The target is a VbhA antitoxin domain-containing protein from Betaproteobacteria. Its site is an acidic loop with neighbouring stretches of helix and strand, and the binder is an antibody Fv.

Target sequence: MTEGSLQAVVLAALQHELRRQGESDDYPGSSAAVGALERAALCGVFDLEALAEAVCRELQRHGGGPD

Starting design: VH: EVQLVQSGAEVKKPGSSVKVSCKASGGSFSKHAINWVRQAPGQGLEWMGGISTRLDYTNYAQKFQGRVTITADESTSTAYMELSSLRSEDTAVYFCARRGEEYIDALAIWGQGTMVTVSS VL: QSVLTQPPSASGTPGLRVTISCSGSSSNIGYRKVNWYQHLPGTAPKLLIHSNNYRASGVPDRFSGSKSGTSASLAISGLQSEDEADYYCAAKDYSLRGKVFGGGTKLTVL

Co-folded model of the target and the binder:
Amino acid sequence: MTEGSLQAVVLAALQHELRRQGESDDYPGSSAAVGALERAALCGVFDLEALAEAVCRELQRHGGGPD
Amino acid sequence: EVQLVQSGAEVKKPGSSVKVSCKASGGSFSKHAINWVRQAPGQGLEWMGGISTRLDYTNYAQKFQGRVTITADESTSTAYMELSSLRSEDTAVYFCARRGEEYIDALAIWGQGTMVTVSS
Amino acid sequence: QSVLTQPPSASGTPGLRVTISCSGSSSNIGYRKVNWYQHLPGTAPKLLIHSNNYRASGVPDRFSGSKSGTSASLAISGLQSEDEADYYCAAKDYSLRGKVFGGGTKLTVL
């Protein structure tokens, strides 16, 4: 896996998880406007542990072996 | 299954405060935020705010900012909503609610509601 | 005055189909998932639809939801007398930083 490919996996995982948290009623008043670009507008409180877990989960799926 | 049981009806005078409780059972209390929604007679549903004990985070709708305080006690699995400086317009049924386990974007679990009447 | 606009009332004939509209903006429905609630006064609201068009557990197949652009719709086919209720759409709103509800639609079954 190339460095550019790794970055793409990490970016997609971050965007997906931020969008998930922004939709959730577990995050009262938090929101995320996450587009296809590398930018997001964030408001409120987000869970960094859940973000880290989402990234790790996607890395495991794409790596499959030792990194 | 998860249930939310609220405190009983209250009659209050203008200018006073009310504190409504919402006790959760049948699940992990801190895992999911508790949201508060009210309905005044003849009016629609109105979100007031919510609390996540897991995130140590509370947010209020702008209309209620400064008058509402939402808190929680993890040891009793109970959330509270306190509304101060009560007016007759605050006469409403107050609900607590949270998401279900299956999907994140909707309030699937509701308390039975607490009628608060503000009159002189 | 509601952020999400619904007709205040709707009516339908038993056995037929009725739709209830919900108009929002790019700050809510345009970017957020829509949910629908059925509410009988004196009871708690009941979740019908989440994630725009998925039925909540135990909700009959005759209830369906859709979303297009900044608008959403709830459809009830095979209309029954017990479907008389108030119906609310809801979504998160980015600008207001919270959940917003439509003004509600009172459905009468004639």

Numbering is sequential along each chain. Binder residues are marked VH or VL, and unmarked residues belong to the target. All structures and outcomes here are computed predictions, not laboratory measurements.

## Mutant 1: VH 57, 99, 105 and VL 94

VH takes Y to S at position 57, R to D at 99 and D to E at 105; VL takes Y to D at 94. The tyrosines contact P28, V45, S31, A41 and C43, the arginine pairs with D26, and the aspartate grazes E23 and D25. The model expects binding to fall. No reliable pose emerges, perhaps because the acidic loop repels the added negative charge.

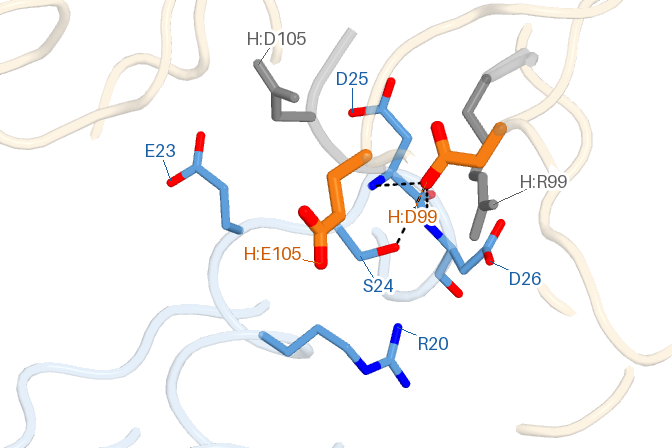
VH R to D at 99 and D to E at 105 near R20 and D26, with old side chains gray, new ones orange and target residues blue. Each close-up shows one of several predicted models, with close polar atoms joined by dashes; some don't hold up in repeat predictions, and the text doesn't count them.

## Mutant 2: VH 50 and VL 94

VH takes G to T at position 50, which skims P28, and VL takes Y to I at 94, which lies against S31, A41 and C43. Affinity probably rises, and this becomes the best design so far. Threonine packs against P28, while isoleucine keeps only S31; this mutant cannot separate their contributions.

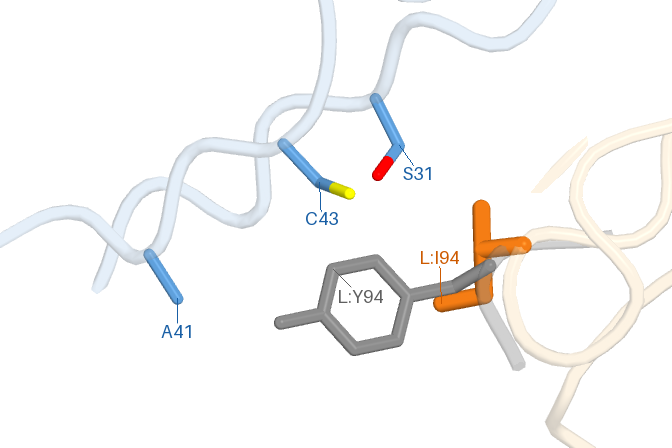
VL Y to I at 94, with S31, A41 and C43.

## Mutant 3: VH 54, 105 and VL 32, 33

VH takes R to K at position 54 and D to L at 105; VL takes R to K at 32 and K to D at 33. VH R54 pairs with D47 and VL K33 with E23, while the other two make glancing contact. Predicted affinity rises, and all four are carried forward. The new lysines pair with D47 and E23. VH L105 rests against R20, E23 and S24 and bonds to D25, backbone to backbone. Replacing an acid there plausibly helps, though no substitution is isolated.

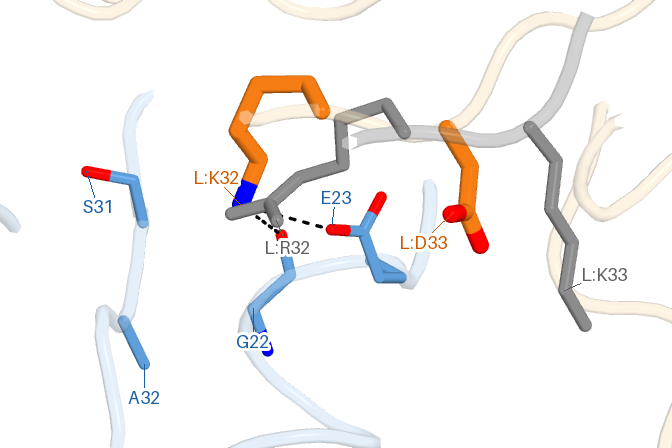
VL R to K at 32 and K to D at 33, near E23.

## Mutant 4: VH 106

VH takes A to G at position 106, where alanine brushes D25. The computed effect, against the best design so far, is a large reduction in binding. Glycine's backbone bonds to D25, but VH L105 loses its own bond and much of its packing, suggesting that flexibility unsettles this binder loop.

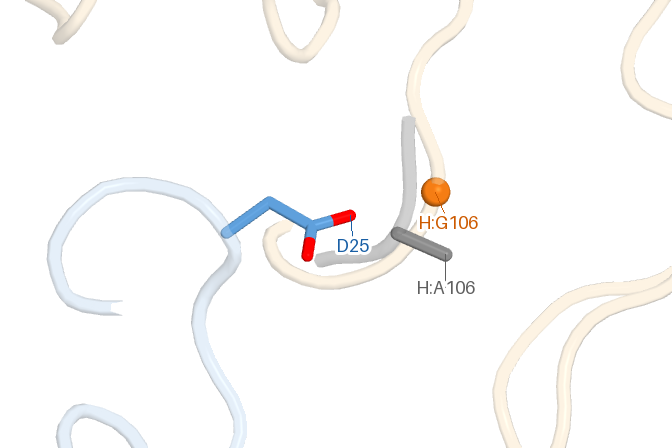
VH A to G at 106, beside D25.

## Mutant 5: VH 99

VH takes R to Y at position 99, where arginine pairs with D26 close to R20. The complex is expected to form less readily. Tyrosine contacts E23, S24 and D25, the pose shifts, and VH H32 and VH A33 lose their bonds to D26. The ring may be too bulky for the earlier arrangement.

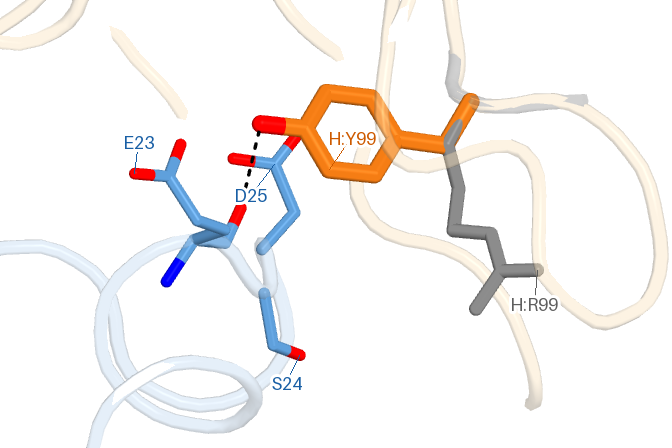
VH R to Y at 99 near E23, S24 and D25, with the old binder laid onto the new pose.

## Mutant 6: VL 32

VL takes K to E at position 32, where lysine pairs with E23, bonds to the G22 backbone and touches S31. The model expects weaker binding. Glutamate hydrogen-bonds to S31 but sits near E23, so repulsion is the likely cause.

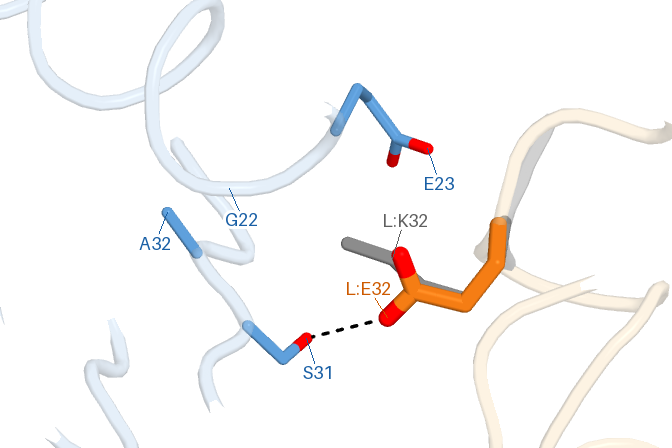
VL K to E at 32, with G22, E23 and S31.

## Mutant 7: VH 57, 59, 105, 107

VH takes Y to N at position 57, N to K at 59, L to F at 105 and L to N at 107. The tyrosine contacts D26 and V45, the asparagine skims P28 and G29, and both leucines make backbone bonds to D25. A large loss of affinity is probable. VH N57 and VH K59 meet P28, but both backbone bonds disappear, as do bonds to D26, which may explain the loss.

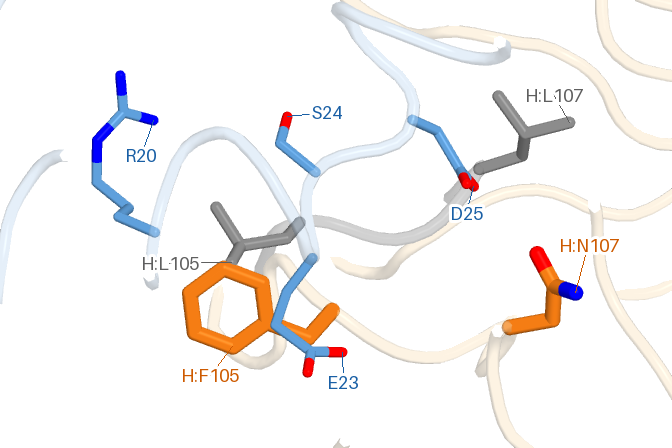
VH L to F at 105 and L to N at 107, near R20 and D25.

## Mutant 8: VH 33, 35, 57, 105

VH takes A to L at position 33, N to Q at 35, Y to R at 57 and L to F at 105. Each original residue hydrogen-bonds to D25 or D26. Modelled affinity falls steeply. The binder cannot be placed with confidence; larger side chains may crowd the target loop.

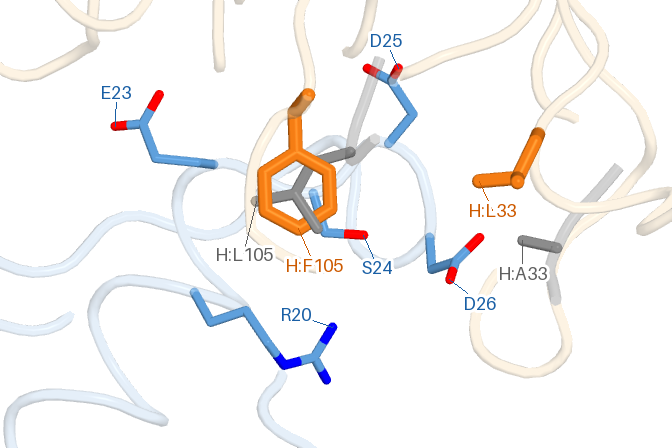
VH L to F at 105 and A to L at 33, near D25 and D26.

## Mutant 9: VH 55, 59, 105 and VL 32

VH takes L to F at position 55, N to D at 59 and L to I at 105; VL takes K to N at 32. Their partners include, respectively, Y27, P28 (faintly), D25 and E23. The predicted effect is a large reduction in binding. Without a dependable pose, contacts cannot explain it.

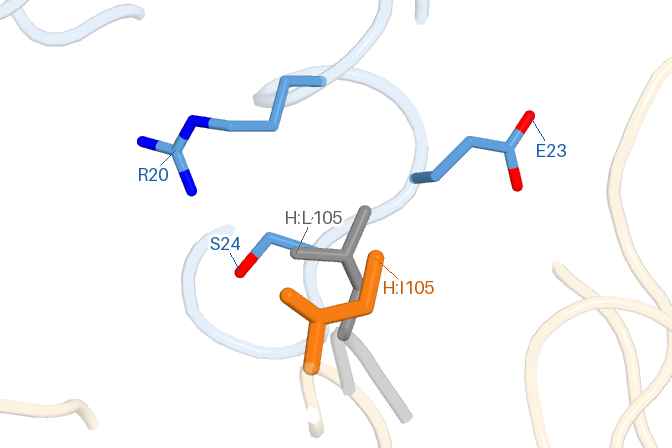
VH L to I at 105, with R20, E23 and S24.

## Mutant 10: VL 33

VL takes D to N at position 33, whose backbone bonds to E23 despite their like charges. The complex is expected to form about as readily, and aspartate stays. Asparagine keeps the bond, suggesting that the backbone matters more here than the charge.

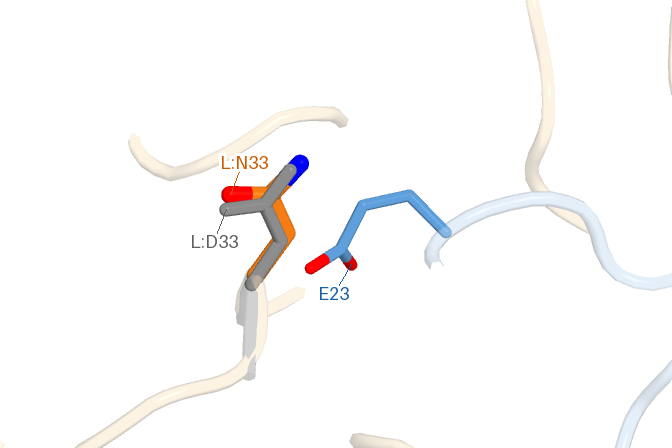
VL D to N at 33, beside E23.

## Mutant 11: VH 99

VH takes R to V at position 99, the salt-bridge partner of D26. The model expects binding to hold, and arginine stays. Valine fits against D25 and D26. Relief from repulsion by R20 may offset the missing salt bridge.

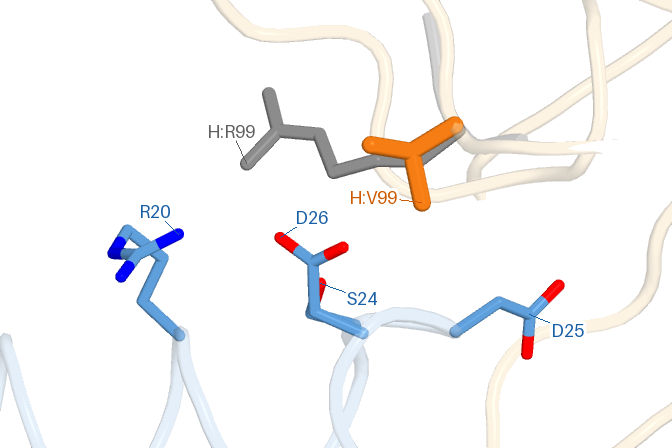
VH R to V at 99, with R20, D25 and D26.

## Mutant 12: VH 55, 106 and VL 32, 98

VH takes L to S at position 55 and A to V at 106; VL takes K to R at 32 and G to A at 98. Leucine covers Y27 and D47, lysine pairs with E23, and the others scarcely reach the target. Affinity probably drops. Valine meets D25 and arginine keeps the salt bridge, but serine gives up most of leucine's packing, one possible cause.

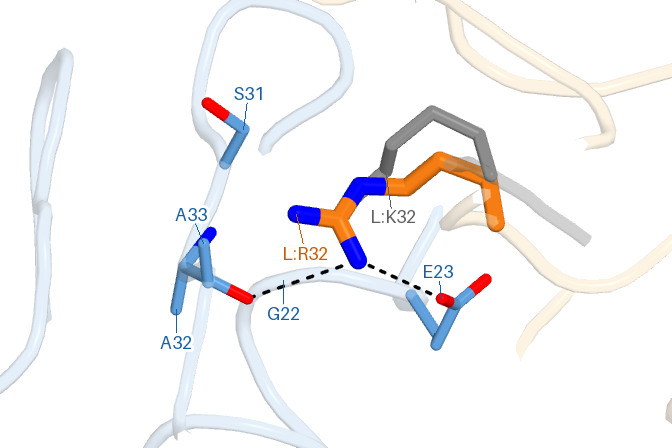
VL K to R at 32, with G22, E23 and S31.

## Mutant 13: VL 99

VL takes K to Y at position 99, where lysine forms a salt bridge with D25. Predicted affinity falls sharply. Tyrosine still touches and hydrogen-bonds to D25, which implies that the positive charge is what counts.

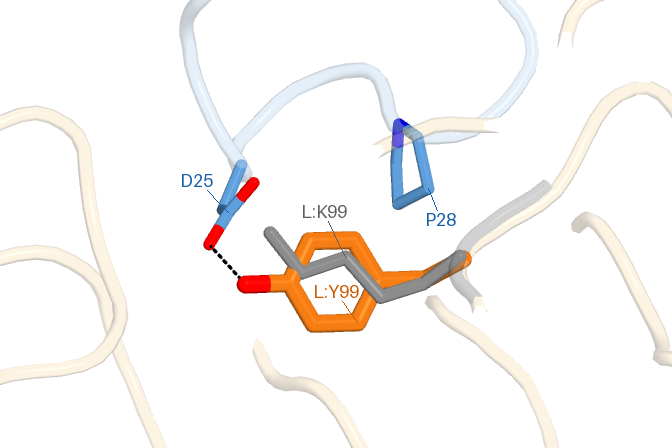
VL K to Y at 99, with D25 and P28.

## Mutant 14: VH 106 and VL 32

VH takes A to H at position 106, which grazes D25, and VL takes K to N at 32, which pairs with E23. The computed effect on binding is neutral, and neither is kept. Histidine bonds to the E23 backbone and asparagine lies against E23, perhaps compensating for the salt bridge.

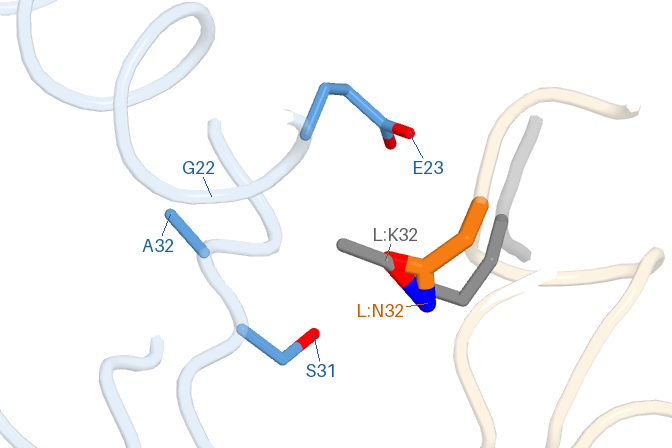
VL K to N at 32, with G22, E23 and S31.

## Mutant 15: VH 33

VH takes A to R at position 33, where alanine touches D26 and bonds to it through the backbone. The complex is expected to form far less readily. No trustworthy pose results. Although its charge complements the site, arginine probably lacks room.

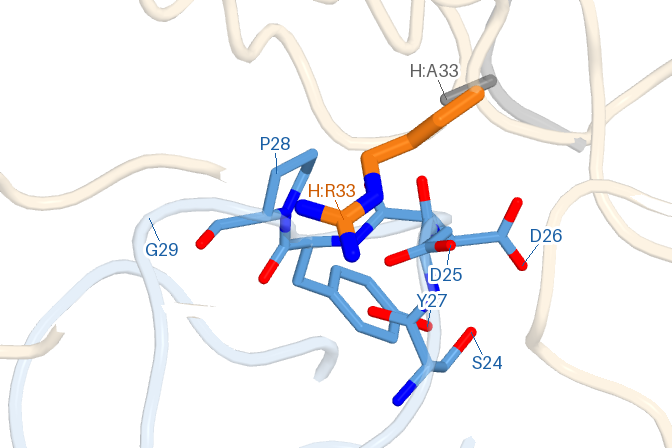
VH A to R at 33 near D26 and P28, with the mutant laid onto the earlier pose.

## Mutant 16: VH 50

VH takes T to G at position 50, reverting the threonine that rests on P28. Affinity probably rises, making this the best design so far. Glycine hardly reaches P28, but VH A33 now packs there, and VH Y57 gains Y27 and a bond to the P28 backbone. The space may let the target loop seat better. Mutant 2's gain may therefore have come from VL I94, although the backgrounds differ.

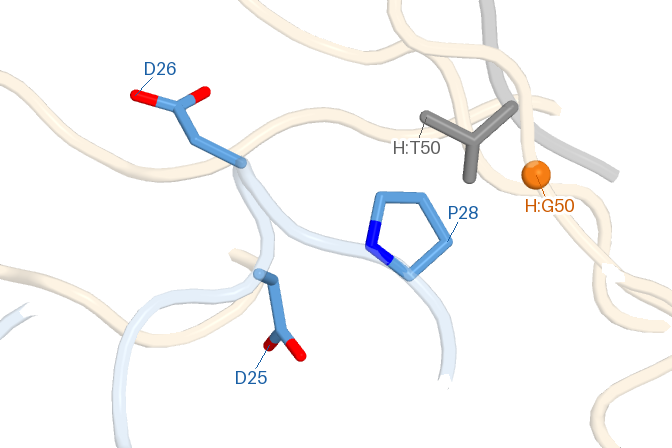
VH T to G at 50, with D25, D26 and P28.

## Mutant 17: VL 32, 33

VL takes K to H at position 32 and D to N at 33, which hold E23 by a salt bridge and a backbone bond, respectively. Modelled affinity holds steady, and neither is kept. Both new residues hydrogen-bond to E23, which apparently suffices.

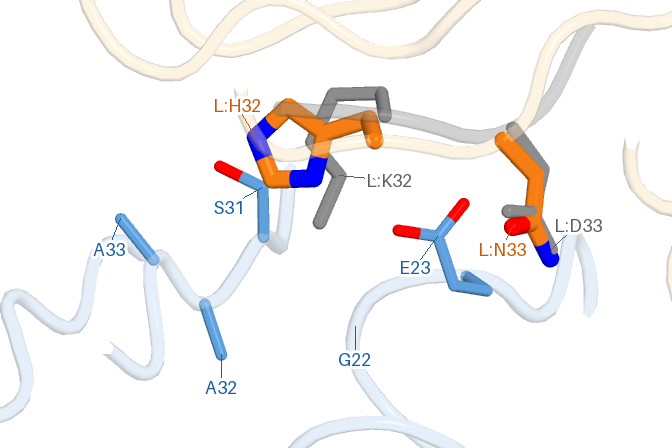
VL K to H at 32 and D to N at 33, near E23 and A32.

## Mutant 18: VH 33, 57, 105 and VL 31

VH takes A to T at position 33, Y to R at 57 and L to V at 105; VL takes Y to G at 31. The VH residues line the stretch from E23 to P28, and VL Y31 touches the target's A33. The predicted effect is a large reduction in binding. Threonine bonds to the D25 and D26 backbones, but arginine keeps only V45, and valine and glycine make little contact. The combined loss of packing is a likely reason.

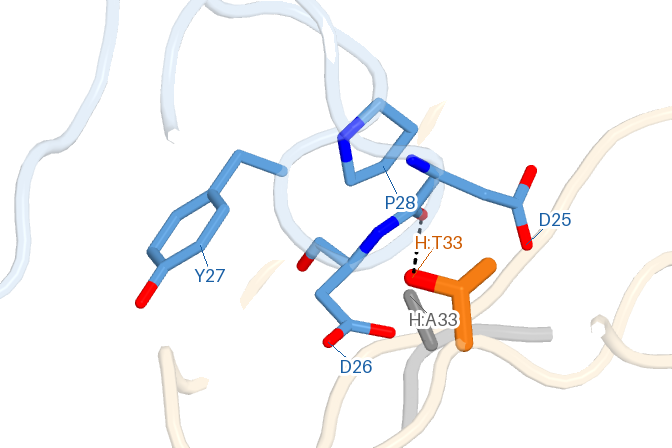
VH A to T at 33, with D25, D26 and P28.

## The resulting design

Mutant 16 is the best overall, with far better predicted binding than the start. It carries VH K54, VH L105, VL K32, VL D33 and VL I94.

Final design: VH: EVQLVQSGAEVKKPGSSVKVSCKASGGSFSKHAINWVRQAPGQGLEWMGGISTKLDYTNYAQKFQGRVTITADESTSTAYMELSSLRSEDTAVYFCARRGEEYILALAIWGQGTMVTVSS VL: QSVLTQPPSASGTPGLRVTISCSGSSSNIGYKDVNWYQHLPGTAPKLLIHSNNYRASGVPDRFSGSKSGTSASLAISGLQSEDEADYYCAAKDISLRGKVFGGGTKLTVL

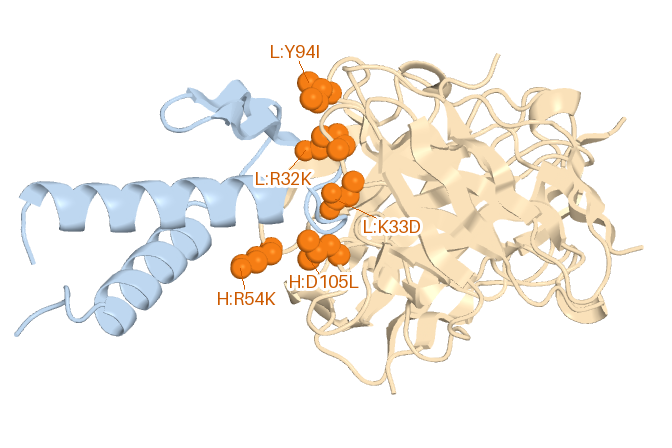
The final complex, with the target pale blue, the binder pale orange and side chains that differ from the start as orange spheres.

The predictions favor a binder that grips the loop from E23 to P28. D25 wants a positive partner at VL 99 and backbone bonds from VH L105 and VH L107. D26 is held by VH H32 and VH A33. Small residues at VH 33 and VH 50 appear to leave the loop room, while VH L55 and VH Y57 offer hydrophobic surface to Y27, P28 and V45, though neither is tested alone.

Charge matters unevenly: VH 99 accepts valine, and neutral polar residues can serve beside E23. The predictions disfavor an acid at VL 32, tyrosine at position 99 of either chain, bulk at VH 33 and glycine at VH 106.